Designing an antibody Fv against a HicA family toxin

The surface this antibody covers on its target, the HicA family toxin of a toxin-antitoxin system, is a patch of phenylalanines and a proline, bordered by charged side chains and accessible backbone.

Here is the target: MKYSELEKKLKEFGCFDTGKQVNGHPLWFSPITEKRFKMSNHKSKEVATGTLKSILKDAGINNN

And here is the starting Fv: VH: EVQLVQSGAEVKKPGESLKISCKGSGYTSEYLRIGWVRQMPGKGLEWMGDIFLDFEYEYYSEKFKVQVTISADKSISTAYLQWSSLKASDTAMYYCARYEPGGTGGMDYWGQGTLVTVSS VL: DIVMTQTPLSLSVTPGQPASISCRSSQSLVLSDGRTRLHWYLQKPGQSPQLLIYEASNRYEGVPDRFSGSGSGTDFTLKISRVEAEDVGVYYCMQSLRVPLTFGQGTKVEIK

Modelled complex:
Amino acid sequence: MKYSELEKKLKEFGCFDTGKQVNGHPLWFSPITEKRFKMSNHKSKEVATGTLKSILKDAGINNN
Amino acid sequence: EVQLVQSGAEVKKPGESLKISCKGSGYTSEYLRIGWVRQMPGKGLEWMGDIFLDFEYEYYSEKFKVQVTISADKSISTAYLQWSSLKASDTAMYYCARYEPGGTGGMDYWGQGTLVTVSS
Amino acid sequence: DIVMTQTPLSLSVTPGQPASISCRSSQSLVLSDGRTRLHWYLQKPGQSPQLLIYEASNRYEGVPDRFSGSGSGTDFTLKISRVEAEDVGVYYCMQSLRVPLTFGQGTKVEIK
């Protein structure tokens, strides 16, 4: 799954890009968990499996 | 005590602009998320969109995104719903509602509603 | 969009009798951790909606225990064990899983 595809999925569940960055990574927010999590500016890059699991967990959108 | 107080009823003509307000009080302002809900006369509830006041980030229903603007002034805990050019089909009751803390997605407090009447 | 379908659309109940309202979603509303993004509201005549049940089965604070919610996946039920005169109004289910958020059509409950 590419970061662009992940962004679409996150937006469907109400997550959004806060407009802030941490160490060059865009910071996103999930209203489900009320957590912030890092995404990537490299939209066409594949998301590593461990990173994808961590992001989905932080967002409250498990793929299992 | 949590309260959402909306601006008063409006009687307008087609083509006029309008901005209605929803002021919150009696709660912490962390993660304040306000939704707007339309109810046409004799009809059900329709979600129009949300705003996260601290982020000033808004979501729109596709149906409404070109018809209205949702905005906020977080310094006074107030959300706004605004039309640049009203139509007769905009005649409805408009509610604002707060989402529960903790990310449930339930709307636990509702404003009293603002009746907007648009007629020639 | 997730379509929410309520049945019946109208219900006439003798005071003290039970009532049951069904809500069906076009997609599952359950996250993989078991949380359900389904809520029930009551709009009494001339009033704003009020939250009754959140996350399918949890009564909101101050809601009488004659109201209960159940269901999972795509099929949900709101039950009123003994309908009282103050329970008259229109009941709505709503999903909060996916944008756009969507309501059912409403179920009008009347006393006969």
């Amino acid at each position: 799954m590419k970061y662009s595809e992940l962004e679409k999925k996150l937006k469907e569940f109400g997550c959004f890009d806060t407009g802030k960055q941490v160490n060059g990574h865009p910071l996103w927010f999930s209203p489900i968990t009320e957590k912030r999590f890092k995404m990537s500016n490299h939209k066409s890059k594949e998301v590593a499996t461990g990173t994808l699991k961590s992001i989905l967990k932080d967002a409250g959108i498990n793929n299992n | 005590e949590v309260q959402l107080v909306q601006s008063g009823a409006e009687v307008k003509k087609p083509g006029e602009s309008l901005k209605i307000s929803c002021k919150g009080s009696g709660y912490t302002s962390e993660y304040l998320r306000i939704g707007w809900v339309r109810q046409m006369p004799g009809k059900g509830l329709e979600w129009m969109g949300d705003i996260f006041l601290d982020f000033e980030y808004e979501y729109y229903s596709e149906k409404f995104k070109v018809q209205v603007t949702i905005s906020a002034d977080k310094s006074i805990s107030t959300a706004y719903l605004q039309w640049s050019s009203l139509k007769a089909s905009d005649t409805a009751m408009y509610y604002c509602a707060r989402y529960e803390p903790g990310g449930t997605g339930g709307m636990d407090y509702w404003g009293q509603g603002t009746l907007v009447t648009v007629s020639s | 969009d997730i379509v929410m379908t309520q049945t019946p659309l109208s219900l006439s109940v003798t005071p003290g009798q039970p009532a049951s309202i069904s809500c069906r979603s076009s997609q599952s509303l359950v996250l993989s951790d078991g949380r359900t993004r389904l809520h029930w509201y009551l709009q009494k005549p001339g009033q704003s909606p009020q939250l009754l049940i959140y996350e399918a089965s949890n009564r909101y604070e101050g809601v009488p225990d004659r109201f209960s919610g159940s269901g999972s996946g795509t099929d949900f039920t709101l039950k009123i064990s003994r309908v009282e005169a103050e329970d008259v109004g229109v009941y709505y289910c709503m999903q909060s899983l996916r944008v756009p958020l969507t309501f059912g059509q409403g179920t009008k409950v009347e006393i006969k």

Binder residues carry HC or LC, for heavy or light chain, and unprefixed residues are the target's. Numbering runs sequentially along each chain. Initially, HC aromatics gather around F16, F29 and P31, while LC loops reach E12, F13 and N62. Every structure and effect here comes from computing and comparing predicted interfaces, not from measurement. Each mutant is built on, and compared with, the best design so far, the reference.

1. We begin with HC P101→N and LC L97→F. The proline grazes E34, and the leucine rests on F13. Predicted binding is weaker. The binder shifts, the asparagine finds no steady partner, and the new ring only brushes I32 and N62. Lost packing or a loosened loop could be responsible.

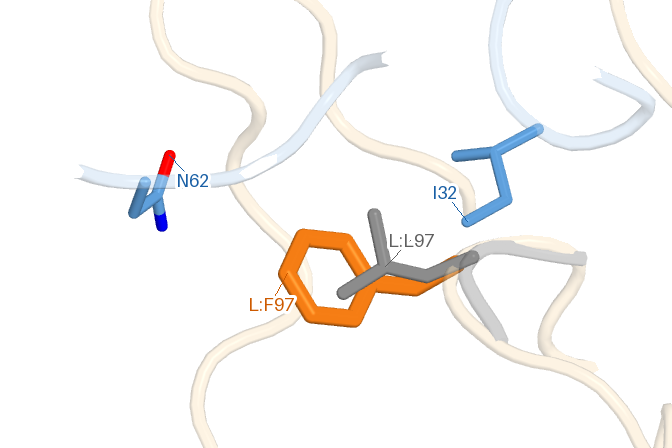
LC L97→F near I32 and N62, with the old binder overlaid on the new pose, the old side chain gray, the new orange and target residues blue. Here and below, any dashes link polar atoms that lie close in one sampled model; the description keeps to bonds found in a majority of the models.

2. Next come HC Y31→V, HC F52→I, HC Y57→L and LC R35→L. The rings cover F29, F16 and P31; the arginine has no steady contact. The predicted effect is strongly negative. No reliable binding arrangement emerges, perhaps because smaller aliphatic groups cannot replace broad aromatic faces.

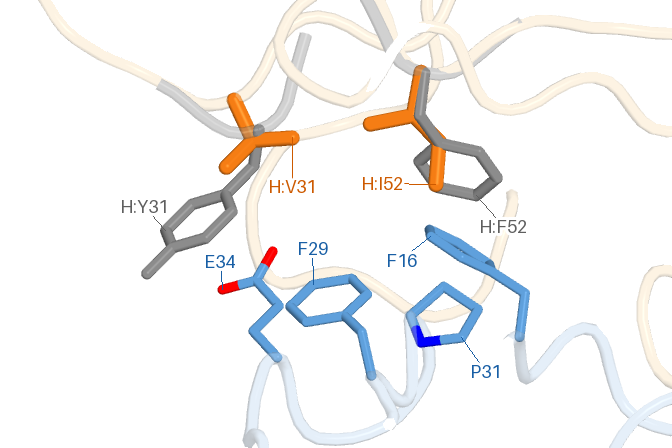
HC Y31→V and HC F52→I on the reference pose, beside F16, F29, P31 and E34.

3. LC R35→P changes only that unengaged arginine. The substitution is predicted to be deleterious. The binder's placement becomes uncertain, which lost contacts cannot explain; proline may distort CDR-L1.

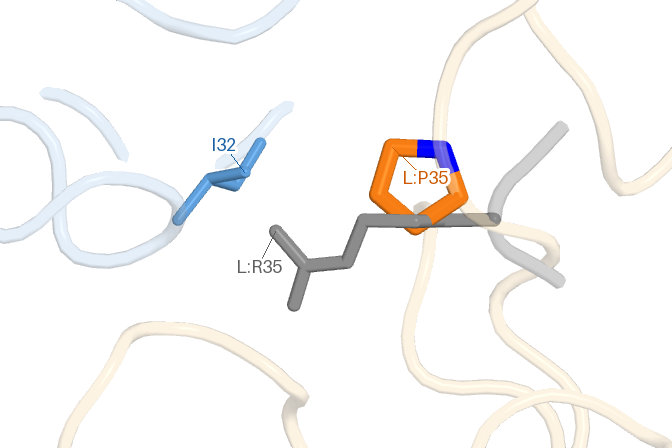
LC R35→P near I32.

4. Now take HC F55→I, HC G103→W, LC S32→L and LC R98→F. The phenylalanine touches F16, T18 and F29, the glycine skims P31, I32 and E34, the serine hydrogen-bonds to N62, and the arginine pairs with E12. Predicted binding is much weaker. Without a dependable complex, crowding by tryptophan or a lost ring or charge remains conjecture.

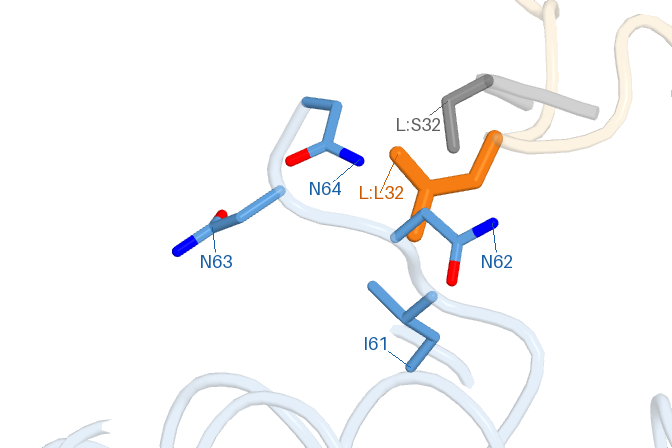
LC S32→L on the reference pose, beside I61 through N64.

5. What about LC S32→L alone, removing the hydroxyl beside N62? It is predicted to boost binding, and this mutant becomes the reference. Leucine lies against N62, and the HC G103 backbone gains a hydrogen bond to E34. Nonpolar bulk apparently outweighs serine's hydrogen bonds, for which water competes.

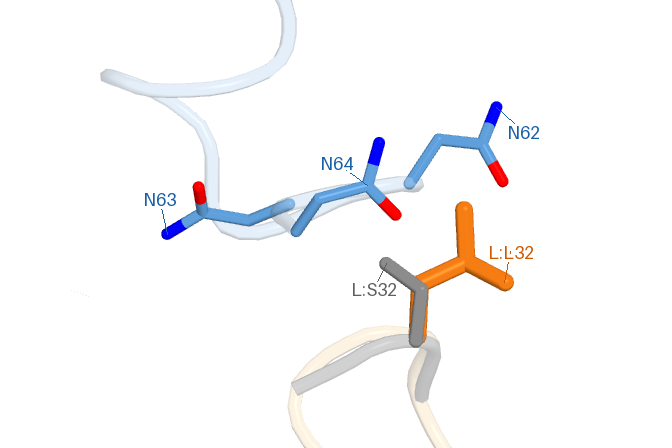
LC S32→L beside N62, N63 and N64.

6. HC F52→L and HC F55→T replace rings that share F16 and between them reach T18, F29, P31 and R36. This is a far poorer predicted binder. It has no trustworthy placement, suggesting that one or both rings anchor CDR-H2.

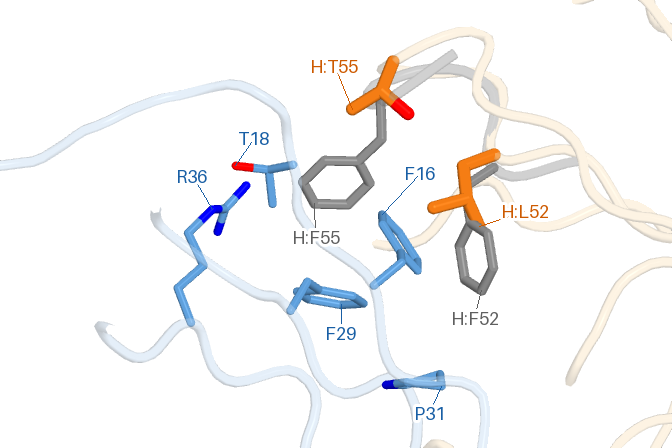
HC F52→L and HC F55→T on the reference pose, around F16, F29 and P31.

7. Consider HC Y59→I, LC L31→Y, LC D33→S and LC V99→Y. The original tyrosine hydrogen-bonds to the G14 and C15 backbone, the leucine touches I32, the aspartate has no steady partner, and the valine bonds backbone to backbone with E12. The predicted effect is negative. LC Y31 meets I32 and G60, and LC Y99 meets F13 and G14, but those backbone bonds disappear, and packing probably fails to repay them.

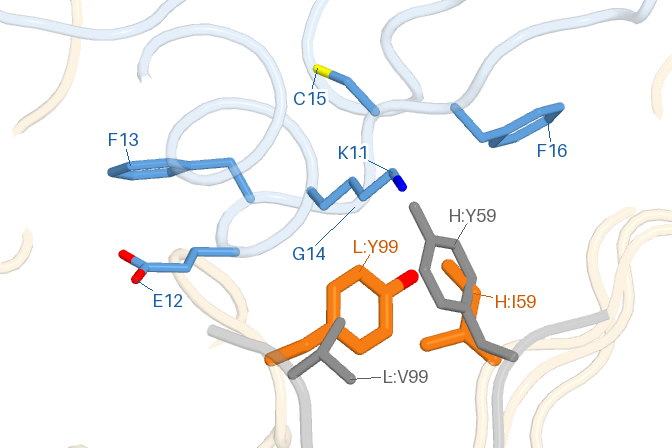
LC V99→Y and HC Y59→I along K11 through F16.

8. Here we combine HC D54→Y, HC F55→Y, LC L31→I and LC V99→I. The aspartate is unengaged, the phenylalanine contacts F16, T18, F29 and R36, the leucine meets I32, and the valine holds the E12 backbone. Predicted binding is stronger, so all four carry forward. HC Y55 hydrogen-bonds to R36, while LC I99 keeps the backbone bond and adds packing against E12 and G14. HC Y54 and LC I31 make only glancing contact, but LC L32 settles against K57 and G60. Any of these might contribute.

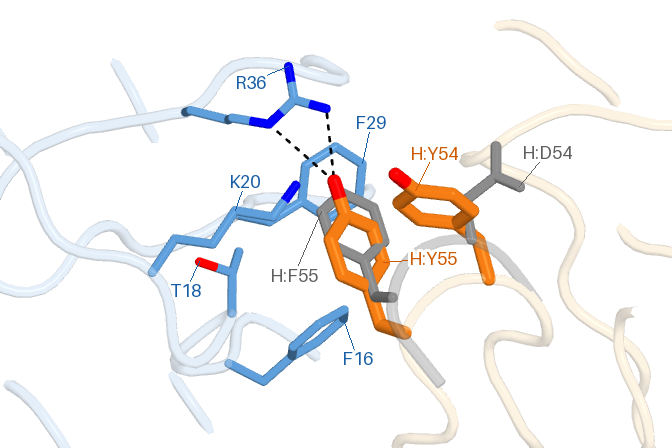
HC F55→Y and HC D54→Y near F16, T18, K20 and R36.

9. LC L32→S restores serine where leucine now nestles against K57, G60 and I61. The reversal is predicted to diminish binding sharply. Serine still touches G60 but loses K57, I61 and the backbone bond to G60, again suggesting that this site rewards nonpolar bulk.

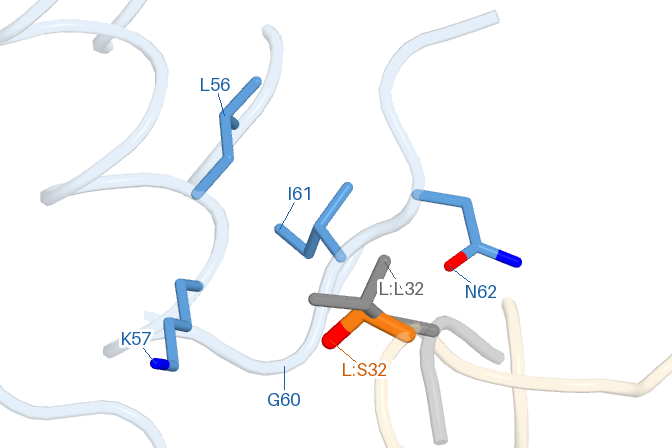
LC L32→S beside K57, G60, I61 and N62.

10. With HC Y55→L and LC I99→T, we alter a tyrosine engaging F16, T18 and R36 and an isoleucine against E12 and G14. The pair is predicted to be highly deleterious. Leucine retains only F16, and threonine only the E12 backbone bond, so both plausibly cover too little surface.

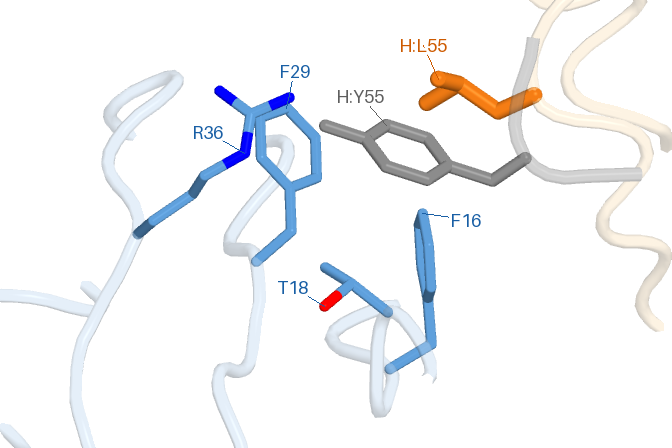
HC Y55→L among F16, T18, F29 and R36.

11. HC F52→Y and HC Y55→A change the ring on F16 and P31, along with that same tyrosine. The result is a poorer predicted binder. HC Y52 hydrogen-bonds to the G14 backbone but leaves P31, and alanine reaches only F16. A new salt bridge from HC E30 to K20 apparently cannot compensate.

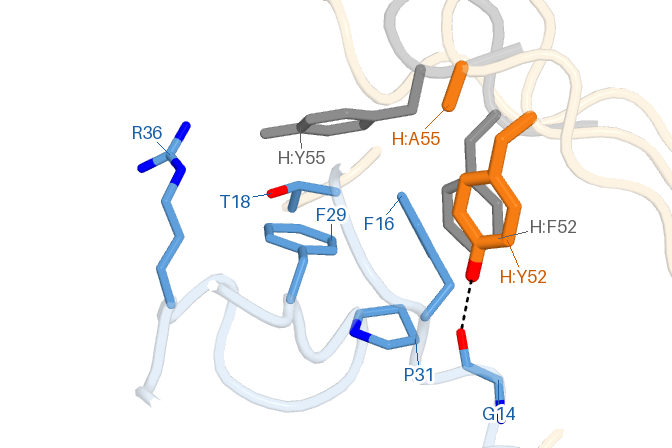
HC F52→Y and HC Y55→A near G14, F16, P31 and R36.

12. Turn to HC F52→V and LC R98→K. The ring sits on F16 and P31; the arginine leans on F13 and forms a salt bridge with E12. Predicted binding is far weaker. Valine loses P31 and lysine loses the bridge, and either loss could matter.

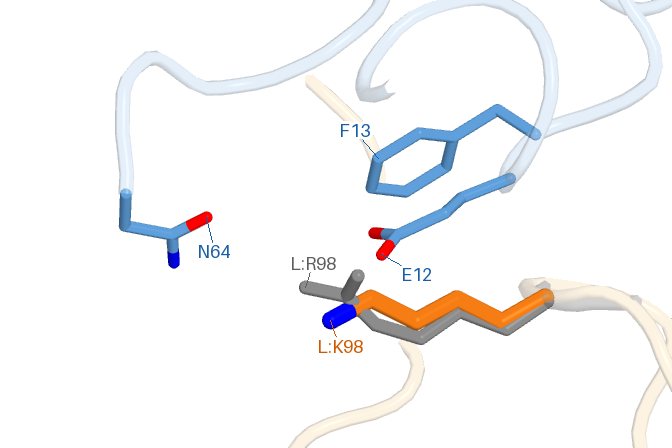
LC R98→K near E12, F13 and N64.

13. HC F52→Y by itself adds just a hydroxyl to the ring on F16 and P31. Its predicted effect is negative. Tyrosine keeps F16 but trades P31 for F29, so the hydroxyl probably fits this nonpolar spot badly.

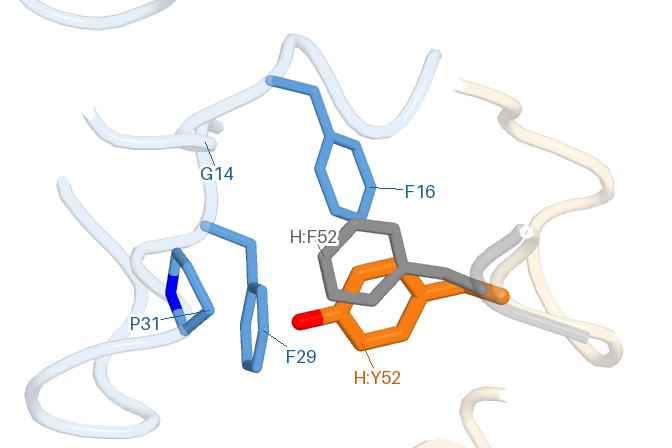
HC F52→Y among G14, F16, F29 and P31.

14. Now HC Y31→N accompanies LC R98→K. The tyrosine lies on F29 and E34, and the arginine engages E12 and F13. This combination is predicted to be beneficial and becomes the reference. Asparagine keeps the tyrosine's partners and hydrogen-bonds to R36, lysine rests against E12 and F13, and HC F52 adds F29. Neither substitution is isolated, but lysine looks tolerable, which casts suspicion on valine in mutant 12.

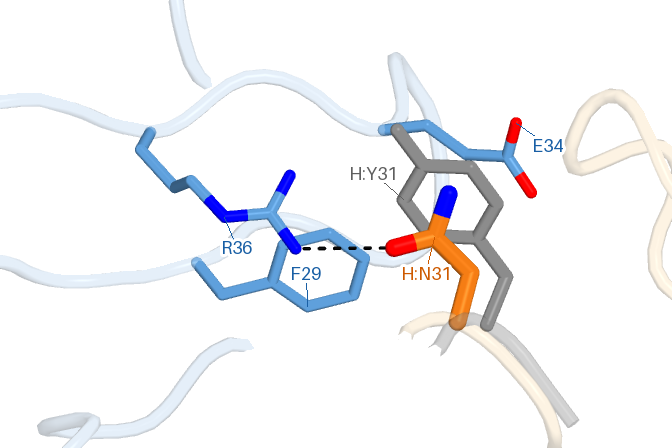
HC Y31→N beside F29, E34 and R36.

15. Another mutant carries HC Y59→K, LC I31→V, LC R35→Y and LC L97→D. The original tyrosine now hydrogen-bonds to the K11 and C15 backbone, and the arginine to that of I32; the isoleucine skims I32, G60 and N62, and the leucine covers F13. Together they are predicted to diminish binding greatly. No convincing complex forms, though a charge against F13 is one plausible cost.

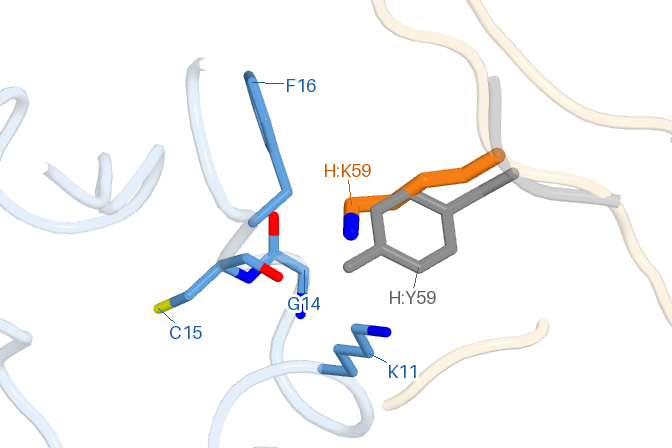
HC Y59→K on the reference pose, near K11, G14, C15 and F16.

16. HC Y55→I and HC Y59→R replace the tyrosine on F16, T18 and R36 and the one on K11, G14 and C15. We get a much poorer predicted binder. Isoleucine scarcely reaches F16, arginine engages only G14, and R36 also loses HC E30 and HC N31. The rings may help position neighboring polar contacts.

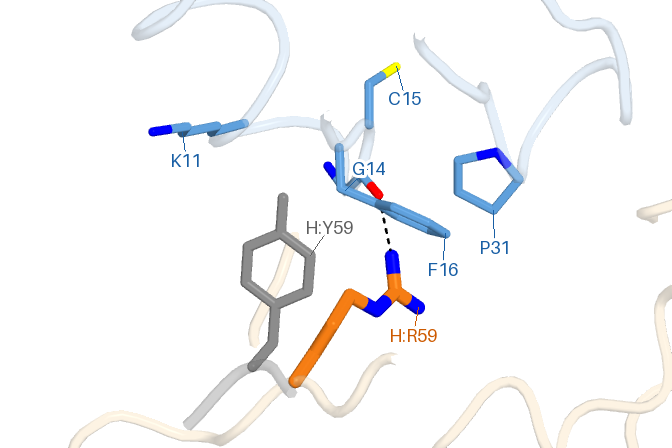
HC Y59→R near K11, G14, C15 and P31.

The best design is therefore mutant 14, a far better predicted binder than the start, with a confidently modelled interface. It carries HC Y31→N, HC D54→Y, HC F55→Y, LC L31→I, LC S32→L, LC R98→K and LC V99→I.

Its sequence is: VH: EVQLVQSGAEVKKPGESLKISCKGSGYTSENLRIGWVRQMPGKGLEWMGDIFLYYEYEYYSEKFKVQVTISADKSISTAYLQWSSLKASDTAMYYCARYEPGGTGGMDYWGQGTLVTVSS VL: DIVMTQTPLSLSVTPGQPASISCRSSQSLVILDGRTRLHWYLQKPGQSPQLLIYEASNRYEGVPDRFSGSGSGTDFTLKISRVEAEDVGVYYCMQSLKIPLTFGQGTKVEIK

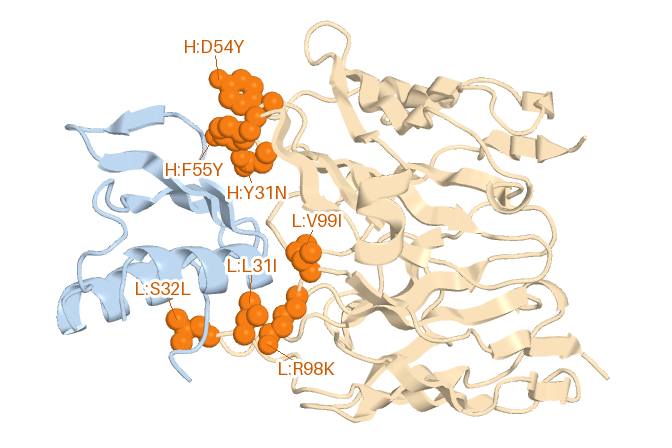
The final complex, with the target pale blue, the binder pale orange and substituted side chains as orange spheres.

So what does this target want? The predictions favor aromatics around F16: phenylalanine at HC 52, reaching F29 and P31, and tyrosines at HC 55 and HC 57. They also favor leucine over serine at LC 32, against K57, G60 and I61. Single substitutions support the choices at HC 52 and LC 32; most other preferences are inferred from combinations.

Around that core, the favored design offers polar partners. HC E30, HC N31 and HC Y55 engage R36, HC Y59 bonds to target backbone, and the backbones of HC G102 and HC G103 hold E34. LC L97 covers F13, LC 98 accepts a long basic side chain, and LC I99 combines packing with a backbone bond to E12.

The predictions argue against shrinking the CDR-H2 rings, adding a hydroxyl at HC 52, placing proline at LC 35, or trading hydrogen bonds to the K11 to C15 backbone for bulk.